# Tuning a nanobody against a calcineurin-like phosphoesterase

The target was a calcineurin-like phosphoesterase from the Terrabacteria group, and the sequence used may be one domain of the protein. The site was made mostly of loops, with a few helical residues, and mixed aromatic side chains with charged ones.

Target sequence: MRVLFIGDVFGTLGQKALAKYLPKLKEEYKPNLIFLNGENIDKGFGISEKIYKDLMKQGISVVTMGNHTFRNKQLFEFIEGSNIIRPANYDESVPGNGYKTIKFNDEEVTVINLMGRVFMGDPLDNPFKIVDQILEHITSEHIFVDFHAEATSEKIALAHYLDGRVTAVVGTHTHVPTADAMTFPNGTMYITDIGMTGAKYGILGADVETQVNKFITGLRGRVVEEKEGPLQFNAVFIDTVTNKIKSINIYE

The binder was a nanobody (VHH) of 121 residues.

Starting sequence: EVQLVESGGGVVQPGGSLRLSCAASGFDFDDYMMSWVRQAPGKGPEWVSWIMQLGKGKFYADSVKGRFTISRDNSKNTLYLQMNSLRPEDTALYYCARDDPDYDGFSFDYSSQGTLVTVSS

This is the structural model for those sequences.
């Protein structure tokens, strides 16, 4: 099967980049399923129901999340029964599910969302233990993991741990695409970070002036989305027949 | 001005219970995730528990899971920690903290002064 996995879609420019490039990529790659990390899509923090419905209309199959999942309180009201999953290593009391199994033709496909713990603020359950528990209870032919994490060592370690047990492990969160798309020795496809979709010249999607001032002064301030300028679009294309992963990196 | 005022600490025997309260003022309480943090004598701070804005998501450190319960009453702007089956190693200064909404993860912009919990026979 052919999968397109779109990296952290950030804010209004991320939505604009998605609307501009996704139709072209659908035509070129003819993906069977499209996954997207949506944890920054609403002005940098979380997702609204309006944006979610728009993603469904664009043919997104599953929306993965991260450390900003519930910054928009509206999500508490609609996550149940949606195609949004949130990190599985949050406690069970957290609304929504950490994985979703869907059917494509006669095959079952599972997408798992996990969050890293190294240099991530939220104390969470161990993602290595949680993924083992999930894998004990699924029999899907294809399993895709979005590992939303900061530390490259934690990302690479989880990918080795899951090598031969899942179809692919893709990293998200840092917003900077890595040049290391590869297939591991036991067949799992991997990339350390897909990268982001949104502003080309922002600071990881955020306004340049605000973020530079924050680093100069050391003072806290609101994260504000970059509102104008050229776009970037970062994704991976995964082909389970050839067992290859390929980076897609578009810069205007 | 943001204020967090805790209460409910004290001395209790092993196996006993205490309930901590944290009264919040000066901000829209239900817009913030809230935490309980403890610091034992001679040790660094330990994150005990957190609760999401609407009370539907919670987290507990492994050392307290099954014994402690975090809750909030957004109509009273109050955060709670129910501590059951207390052990001597739970002895610490306990304080509540507000999550910084403009910062990733485990960062607090305001915290209370703390209330001492002593568990001894």
């Amino acid at each position: 099967m052919r999968v397109l996995f779109i990296g952290d879609v950030f804010g209004t420019l991320g939505q604009k980049a998605l609307a501009k490039y996704l139709p072209k990529l659908k035509e070129e790659y003819k993906p069977n399923l499209i996954f997207l990390n949506g944890e920054n899509i609403d002005k940098g923090f979380g997702i609204s129901e309006k944006i979610y419905k728009d993603l469904m209309k664009q043919g997104i199959s599953v929306v993965t999340m991260g450390n900003h999942t519930f910054r928009n309180k509206q999500l508490f009201e609609f996550i149940e029964g949606s195609n949004i999953i949130r990190p599985a290593n949050y406690d069970e009391s957290v609304p929504g599910n950490g994985y979703k199994t869907i059917k494509f033709n006669d095959e079952e496909v599972t997408v798992i969302n996990l969050m890293g713990r190294v240099f991530m603020g939220d104390p969470l359950d161990n993602p290595f233990k949680i993924v083992d528990q999930i894998l004990e209870h699924i029999t899907s032919e294809h399993i895709f993991v979005d590992f939303h994490a900061e530390a490259t060592s934690e990302k690479i370690a989880l990918a080795h741990y899951l090598d031969g047990r899942v179809t692919a492990v893709v990293g998200t969160h840092t917003h900077v695409p890595t040049a290391d798309a590869m297939t591991f020795p036991n067949g799992t496809m991997y990339i350390t970070d897909i990268g982001m979709t949104g502003a080309k010249y922002g600071i990881l999607g955020a306004d340049v002036e605000t973020q530079v001032n924050k680093f100069i002064t050391g003072l806290r301030g609101r994260v504000v989305e970059e509102k104008e300028g050229p776009l970037q679009f970062n994704a991976v294309f995964i082909d389970t027949v050839t067992n290859k992963i390929k980076s897609i990196n578009i810069y205007e | 001005e943001v204020q967090l005022v805790e209460s409910g600490g004290g001395v209790v025997q092993p196996g006993g219970s205490l309930r901590l309260s944290c009264a919040a003022s000066g901000f829209d309480f239900d817009d913030y995730m809230m935490s309980w943090v403890r610091q034992a004598p001679g040790k660094g701070p330990e994150w005990v528990s957190w609760i999401m804005q609407l009370g539907k998501g919670k987290f507990y450190a492994d050392s307290v899971k099954g014994r402690f319960t975090i809750s909030r009453d957004n109509s009273k702007n109050t955060l709670y920690l129910q501590m059951n089956s207390l052990r001597p190693e739970d002895t610490a200064l306990y304080y509540c903290a507000r999550d910084d909404p403009d910062y990733d993860g485990f960062s607090f912009d305001y915290s209370s002064q703390g209330t001492l919990v002593t568990v001894s026979s």

Every structure here was predicted by computer, and every outcome was judged from the modelled interface, not measured. A script chose the substitutions, and each variant was built on and compared with the current lead, meaning the best design up to that point. Numbering runs sequentially along each chain and follows no antibody scheme.

## CDR2 and the target's aromatic patch

Lys56Trp was predicted to be harmful. The binder's Lys56, in CDR2, had rested against the target's Pro95. The tryptophan variant could not be docked reliably, so its contacts are unknown, though a rigid indole may fit poorly where a flexible chain had lain.

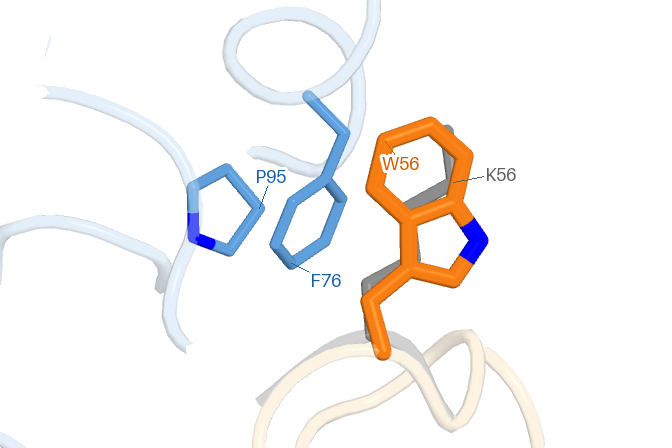
Lys56Trp beside target Phe76 and Pro95, with the old side chain in gray, the new one in orange and target residues in blue. Throughout, dashed lines are the polar contacts of just the one model drawn; only those that persist from model to model count as bonds in the text.

Met52Tyr with Ser107Trp ranked lower than the starting design. Binder Met52 had nestled among the target's Phe70, Phe76, Tyr90 and Val94, while Ser107 in CDR3 had hydrogen-bonded to target Arg220. No dependable pose emerged. Both substitutions added bulk, so crowding is plausible, but the pair doesn't show where.

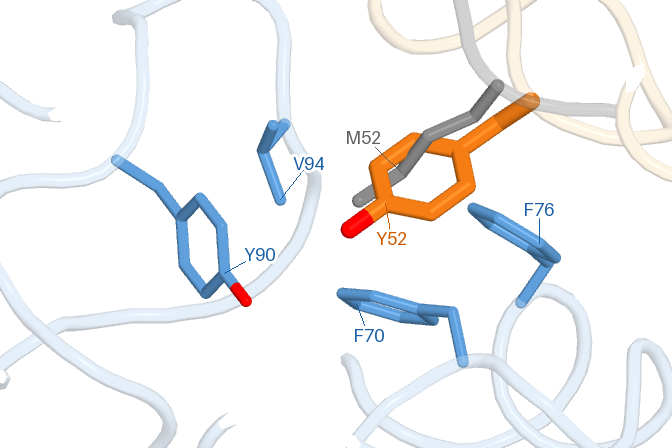
Met52Tyr among target Phe70, Phe76, Tyr90 and Val94.

## CDR1 and the neighboring loops

Met33Arg ranked far higher and became the current lead. The binder's Met33, in CDR1, had made no consistent contact with the target, whereas arginine formed a salt bridge with target Asp122. A long, positive side chain reaching that carboxylate is the likely source of the gain. The interface also shifted. Binder Gln53 met target Phe76, and binder Gly57 made a main-chain hydrogen bond with the backbone of target Ser93. Some contacts went, including the salt bridge from binder Lys65 to target Asp125.

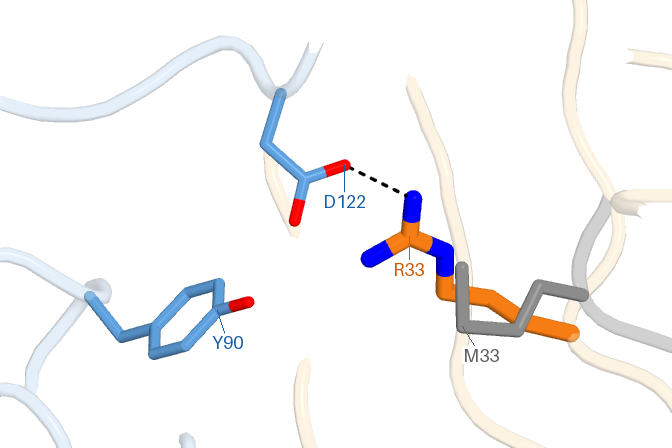
Met33Arg with target Tyr90 and Asp122.

Asp30Asn with Gly57Asp was predicted to be very harmful. In the current lead, Asp30 paired with the target's Lys73, and Gly57 bonded to the backbone of target Ser93. The variant had no trustworthy pose. Removing the charge at 30 or adding a side chain at 57 could each have been responsible.

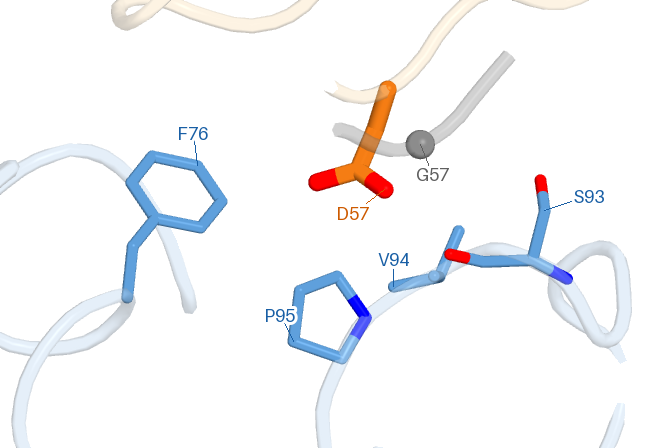
Gly57Asp near target Phe76, Ser93, Val94 and Pro95.

Arg33Asn ranked lower. The short, neutral asparagine held no steady contact, so the salt bridge to target Asp122 vanished, and binder Gly57 lost its backbone bond as well. The binder's Asp99 now sat close to Asp122, like charge against like. This suggests that arginine had both engaged the target and offset a nearby acid on the binder.

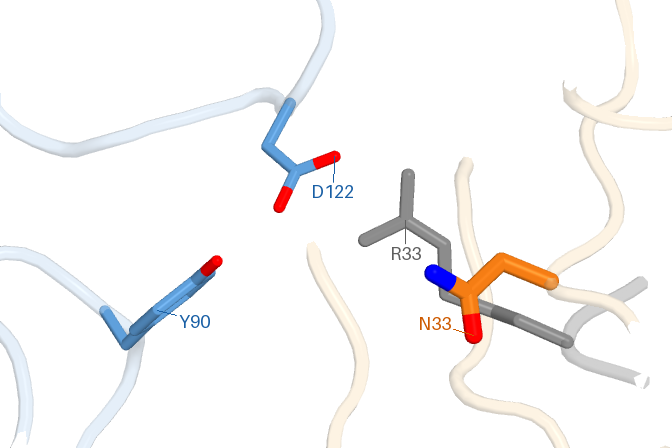
Arg33Asn with target Tyr90 and Asp122.

## CDR3 and the polar loops it faces

Arg33Phe with Asp102Tyr was predicted to be harmful. Binder Phe33 leaned on target Phe70 in place of the ion pair with Asp122. In CDR3, Asp102 had formed salt bridges with target Arg71 and Arg222, while tyrosine lay against target Phe45 and Arg222. The binder's Asp99 and Asp100 took over pairing with those arginines. The new aromatic contacts apparently did not repay what was lost, though the cost can't be split between the substitutions.

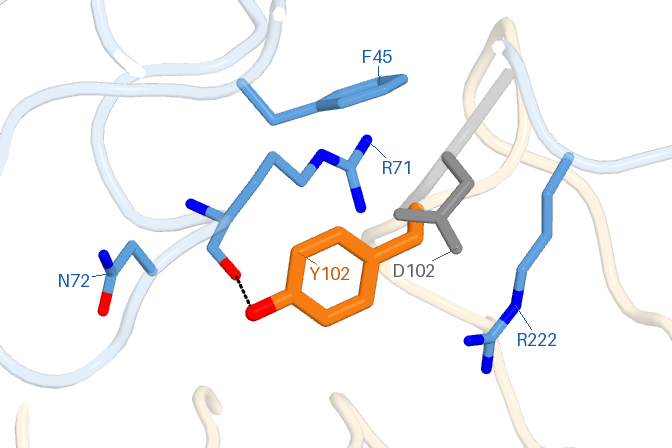
Asp102Tyr with target Phe45, Arg71, Asn72 and Arg222.

Leu54Trp with Asp104Thr ranked far lower. Binder Leu54 had touched target Phe76, and binder Asp104 had hydrogen-bonded to target His68. The model could not place this variant with confidence, leaving an oversized ring at 54 and a missing carboxylate at 104 as possible causes.

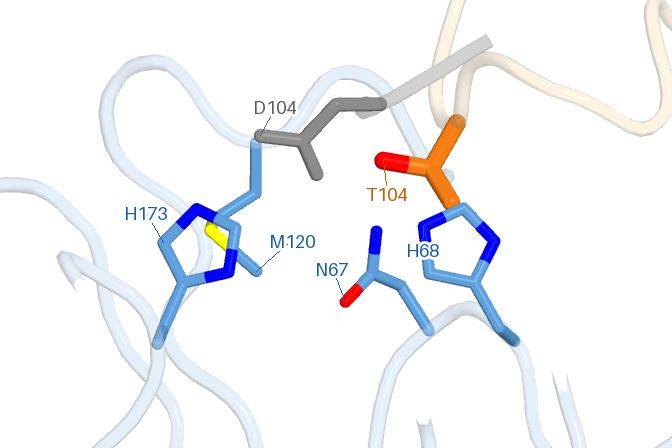
Asp104Thr laid onto the earlier design's pose, near target Asn67, His68, Met120 and His173.

Pro101Asp with Asp104Thr was predicted to be harmless, ranking about level with the current lead, and was not carried forward. Binder Thr104 gave up the bond to target His68 and only grazed target Phe119 and Met120. However, where the binder's Pro101 had simply rested on target Arg71, Asp101 kept that contact, bonded to Arg71 through its backbone and hydrogen-bonded to His68. Binder Asp102 lost its salt bridge to Arg71. One reading is that His68 favors a nearby carboxylate, which more than one CDR3 position can supply.

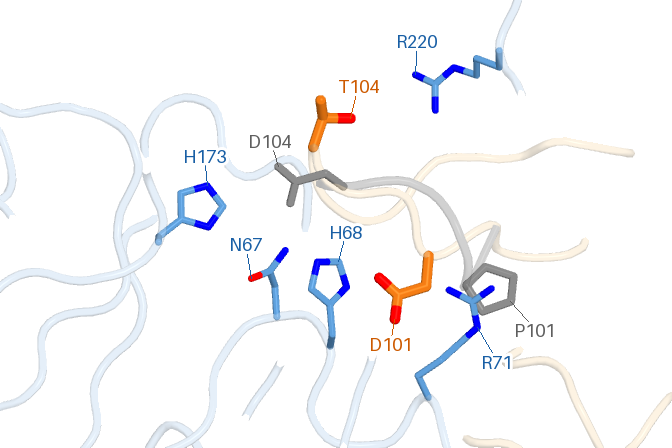
Pro101Asp and Asp104Thr with target Asn67, His68, Arg71, His173 and Arg220.

Gly57Ser with Asp104Glu ranked far lower. The binder's Gly57 had bonded to the backbone of target Ser93, and its Asp104 to target His68, but the variant gave no reliable complex. Both changes look mild on paper. Glycine, though, allows backbone angles that serine disfavors, and glutamate carries its charge one carbon farther out, so either could have upset a close fit.

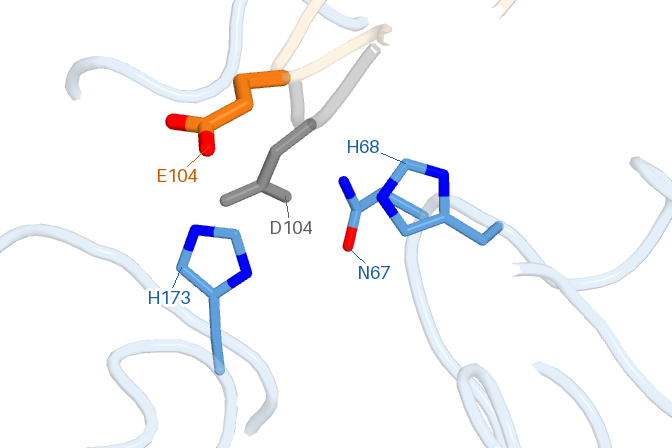
Asp104Glu with target Asn67, His68 and His173.

## CDR2, its flanks and the loops around them

Trp50Met with Lys58Tyr was predicted to be helpful, and this variant, which kept Arg33, became the current lead. The binder's Trp50 had contacted target Tyr90, Val94 and Pro123, while methionine touched only Pro123. Binder Tyr58 retained the lysine's backbone hydrogen bond to target Ser93 and also packed against that residue.

Nearby, binder Met52 gained contact with target Tyr90, binder Leu54 with target Lys73, and binder Lys56 with target Phe76. The smaller residue at 50 may have let CDR2 settle more closely, or the tyrosine may have steadied it. Neither substitution was tried alone.

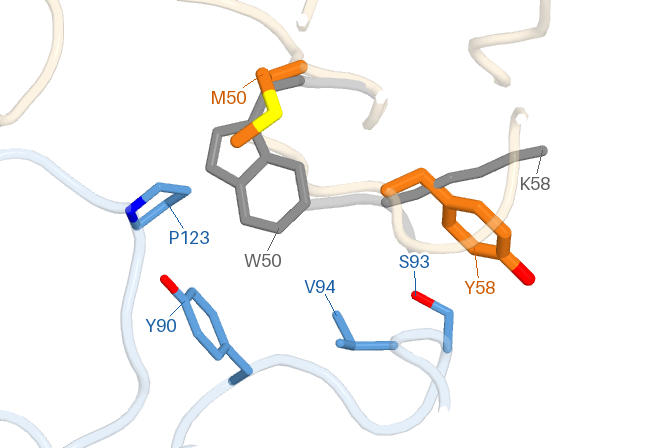
Trp50Met and Lys58Tyr with target Tyr90, Ser93, Val94 and Pro123.

Arg33Lys with Leu54Ile ranked lower. Binder Lys33 still formed the salt bridge with target Asp122, while Ile54 kept target Phe76 but lost Lys73. The contacts of binder Met52 with target Tyr90 and binder Lys56 with target Phe76 also disappeared, as did the bond from binder Asp102 to the backbone of target Val223. Preserving charge and hydrophobicity was not enough here. Arginine's broader head group, leucine's branching pattern or both may have mattered.

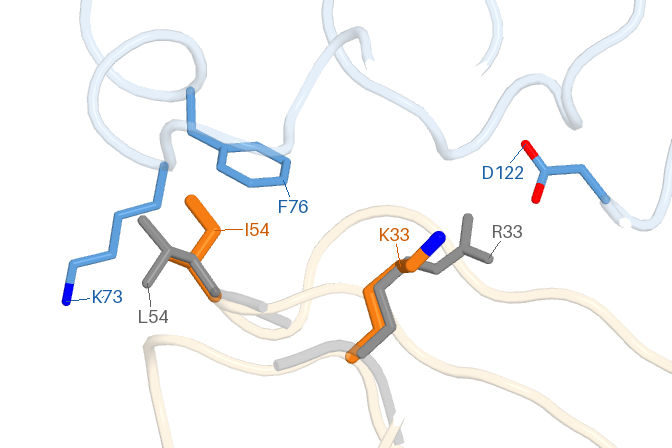
Leu54Ile and Arg33Lys with target Lys73, Phe76 and Asp122.

Gly57Lys with Asp104Ile was predicted to be strongly harmful. In the current lead, Gly57 held its backbone bond to target Ser93, and Asp104 hydrogen-bonded to target Asn67 and His68. No convincing pose was found. An isoleucine side chain cannot make hydrogen bonds, and lysine needs much more room than glycine, so both are suspects.

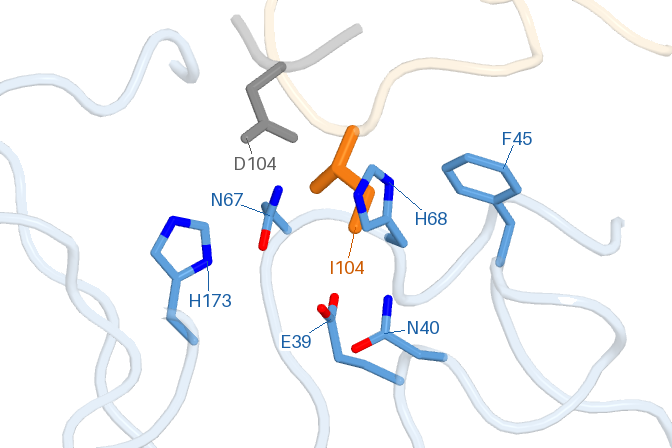
Asp104Ile laid onto the earlier design's pose, near target Glu39, Asn40, Phe45, Asn67, His68 and His173.

Leu54Asp ranked far lower. One might expect an aspartate to pair with the target's Lys73, but no such bridge appeared. It lost leucine's packing against that lysine and touched only target Phe76. Binder Met52 also lost target Tyr90, and binder Asp102 lost target Val223. The position probably suits a nonpolar group of leucine's shape, since a carboxylate against a phenyl ring sheds water for little return.

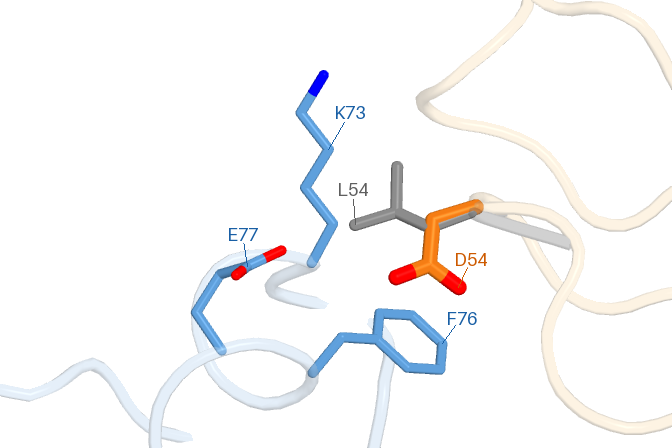
Leu54Asp with target Lys73, Phe76 and Glu77.

## The target loop around Pro123

Phe59Val with Phe106Tyr was predicted to be harmful. The binder's Phe59 had spanned target Tyr90, Asp91, Val94 and Pro123, but valine reached only Pro123. Binder Tyr106 kept the phenylalanine's contacts with target Gly121 and Pro123, adding Asp122 and a main-chain hydrogen bond with Met120. Elsewhere, binder Asp102 lost its bond to target Val223, and binder Tyr103 left target Arg220. The reduced packing at 59 is a plausible cause, though it was not isolated.

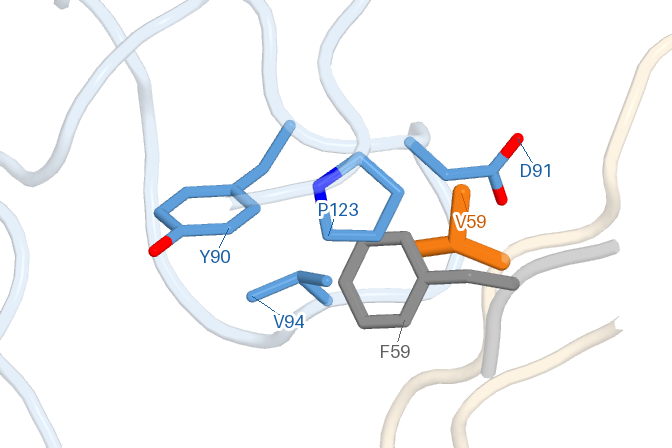
Phe59Val with target Tyr90, Asp91, Val94 and Pro123.

Tyr58Arg with Phe106His ranked about the same, so the current lead stayed. Binder Arg58 kept the backbone bond to target Ser93 without tyrosine's packing, and binder His106 kept target Gly121 but not Pro123. Both positions seemed to have some latitude, which makes sense at 58, where the hydrogen bond came from the main chain.

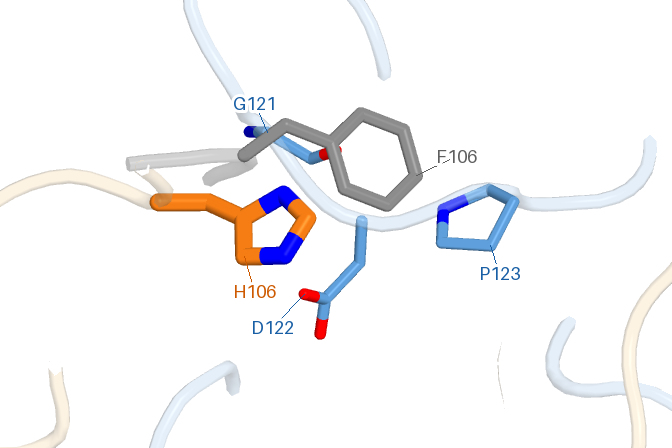
Phe106His with target Gly121, Asp122 and Pro123.

## The interface as a whole

The best design overall carried Met33Arg, Trp50Met and Lys58Tyr. It ranked far higher than the start, and its interface was predicted with moderate confidence.

Final sequence: EVQLVESGGGVVQPGGSLRLSCAASGFDFDDYRMSWVRQAPGKGPEWVSMIMQLGKGYFYADSVKGRFTISRDNSKNTLYLQMNSLRPEDTALYYCARDDPDYDGFSFDYSSQGTLVTVSS

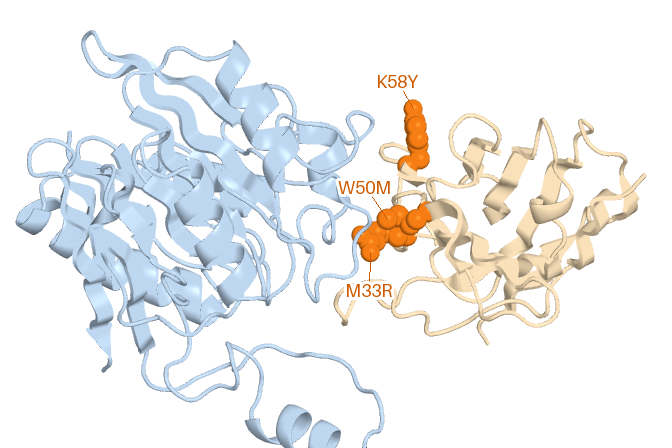
The final complex, with the target in pale blue, the binder in pale orange and the side chains that differ from the start as orange spheres.

The predictions most clearly favored arginine at binder position 33, facing target Asp122. They also favored well-fitted nonpolar side chains at binder Met52, Leu54 and Phe59, covering the target's Phe70, Phe76, Tyr90 and Val94, along with Met50 and Tyr58 as a pair. Binder Gly57 and Tyr58 held target Ser93 through their backbones.

Around that core, the favored design met the target's basic and polar residues with acids. Binder Asp30 and Asp31 paired with target Lys73, Asp100 with target Arg220, and Asp102 with target Arg71, while Asp104 bonded to target Asn67 and His68.

The predictions argued against asparagine at binder position 33, aspartate at 54 and tryptophan at 56. From paired substitutions only, they also discouraged large rings at 52 or 54, a small residue at 59, replacing Gly57, and changing Asp104 without another residue taking over its bond to target His68.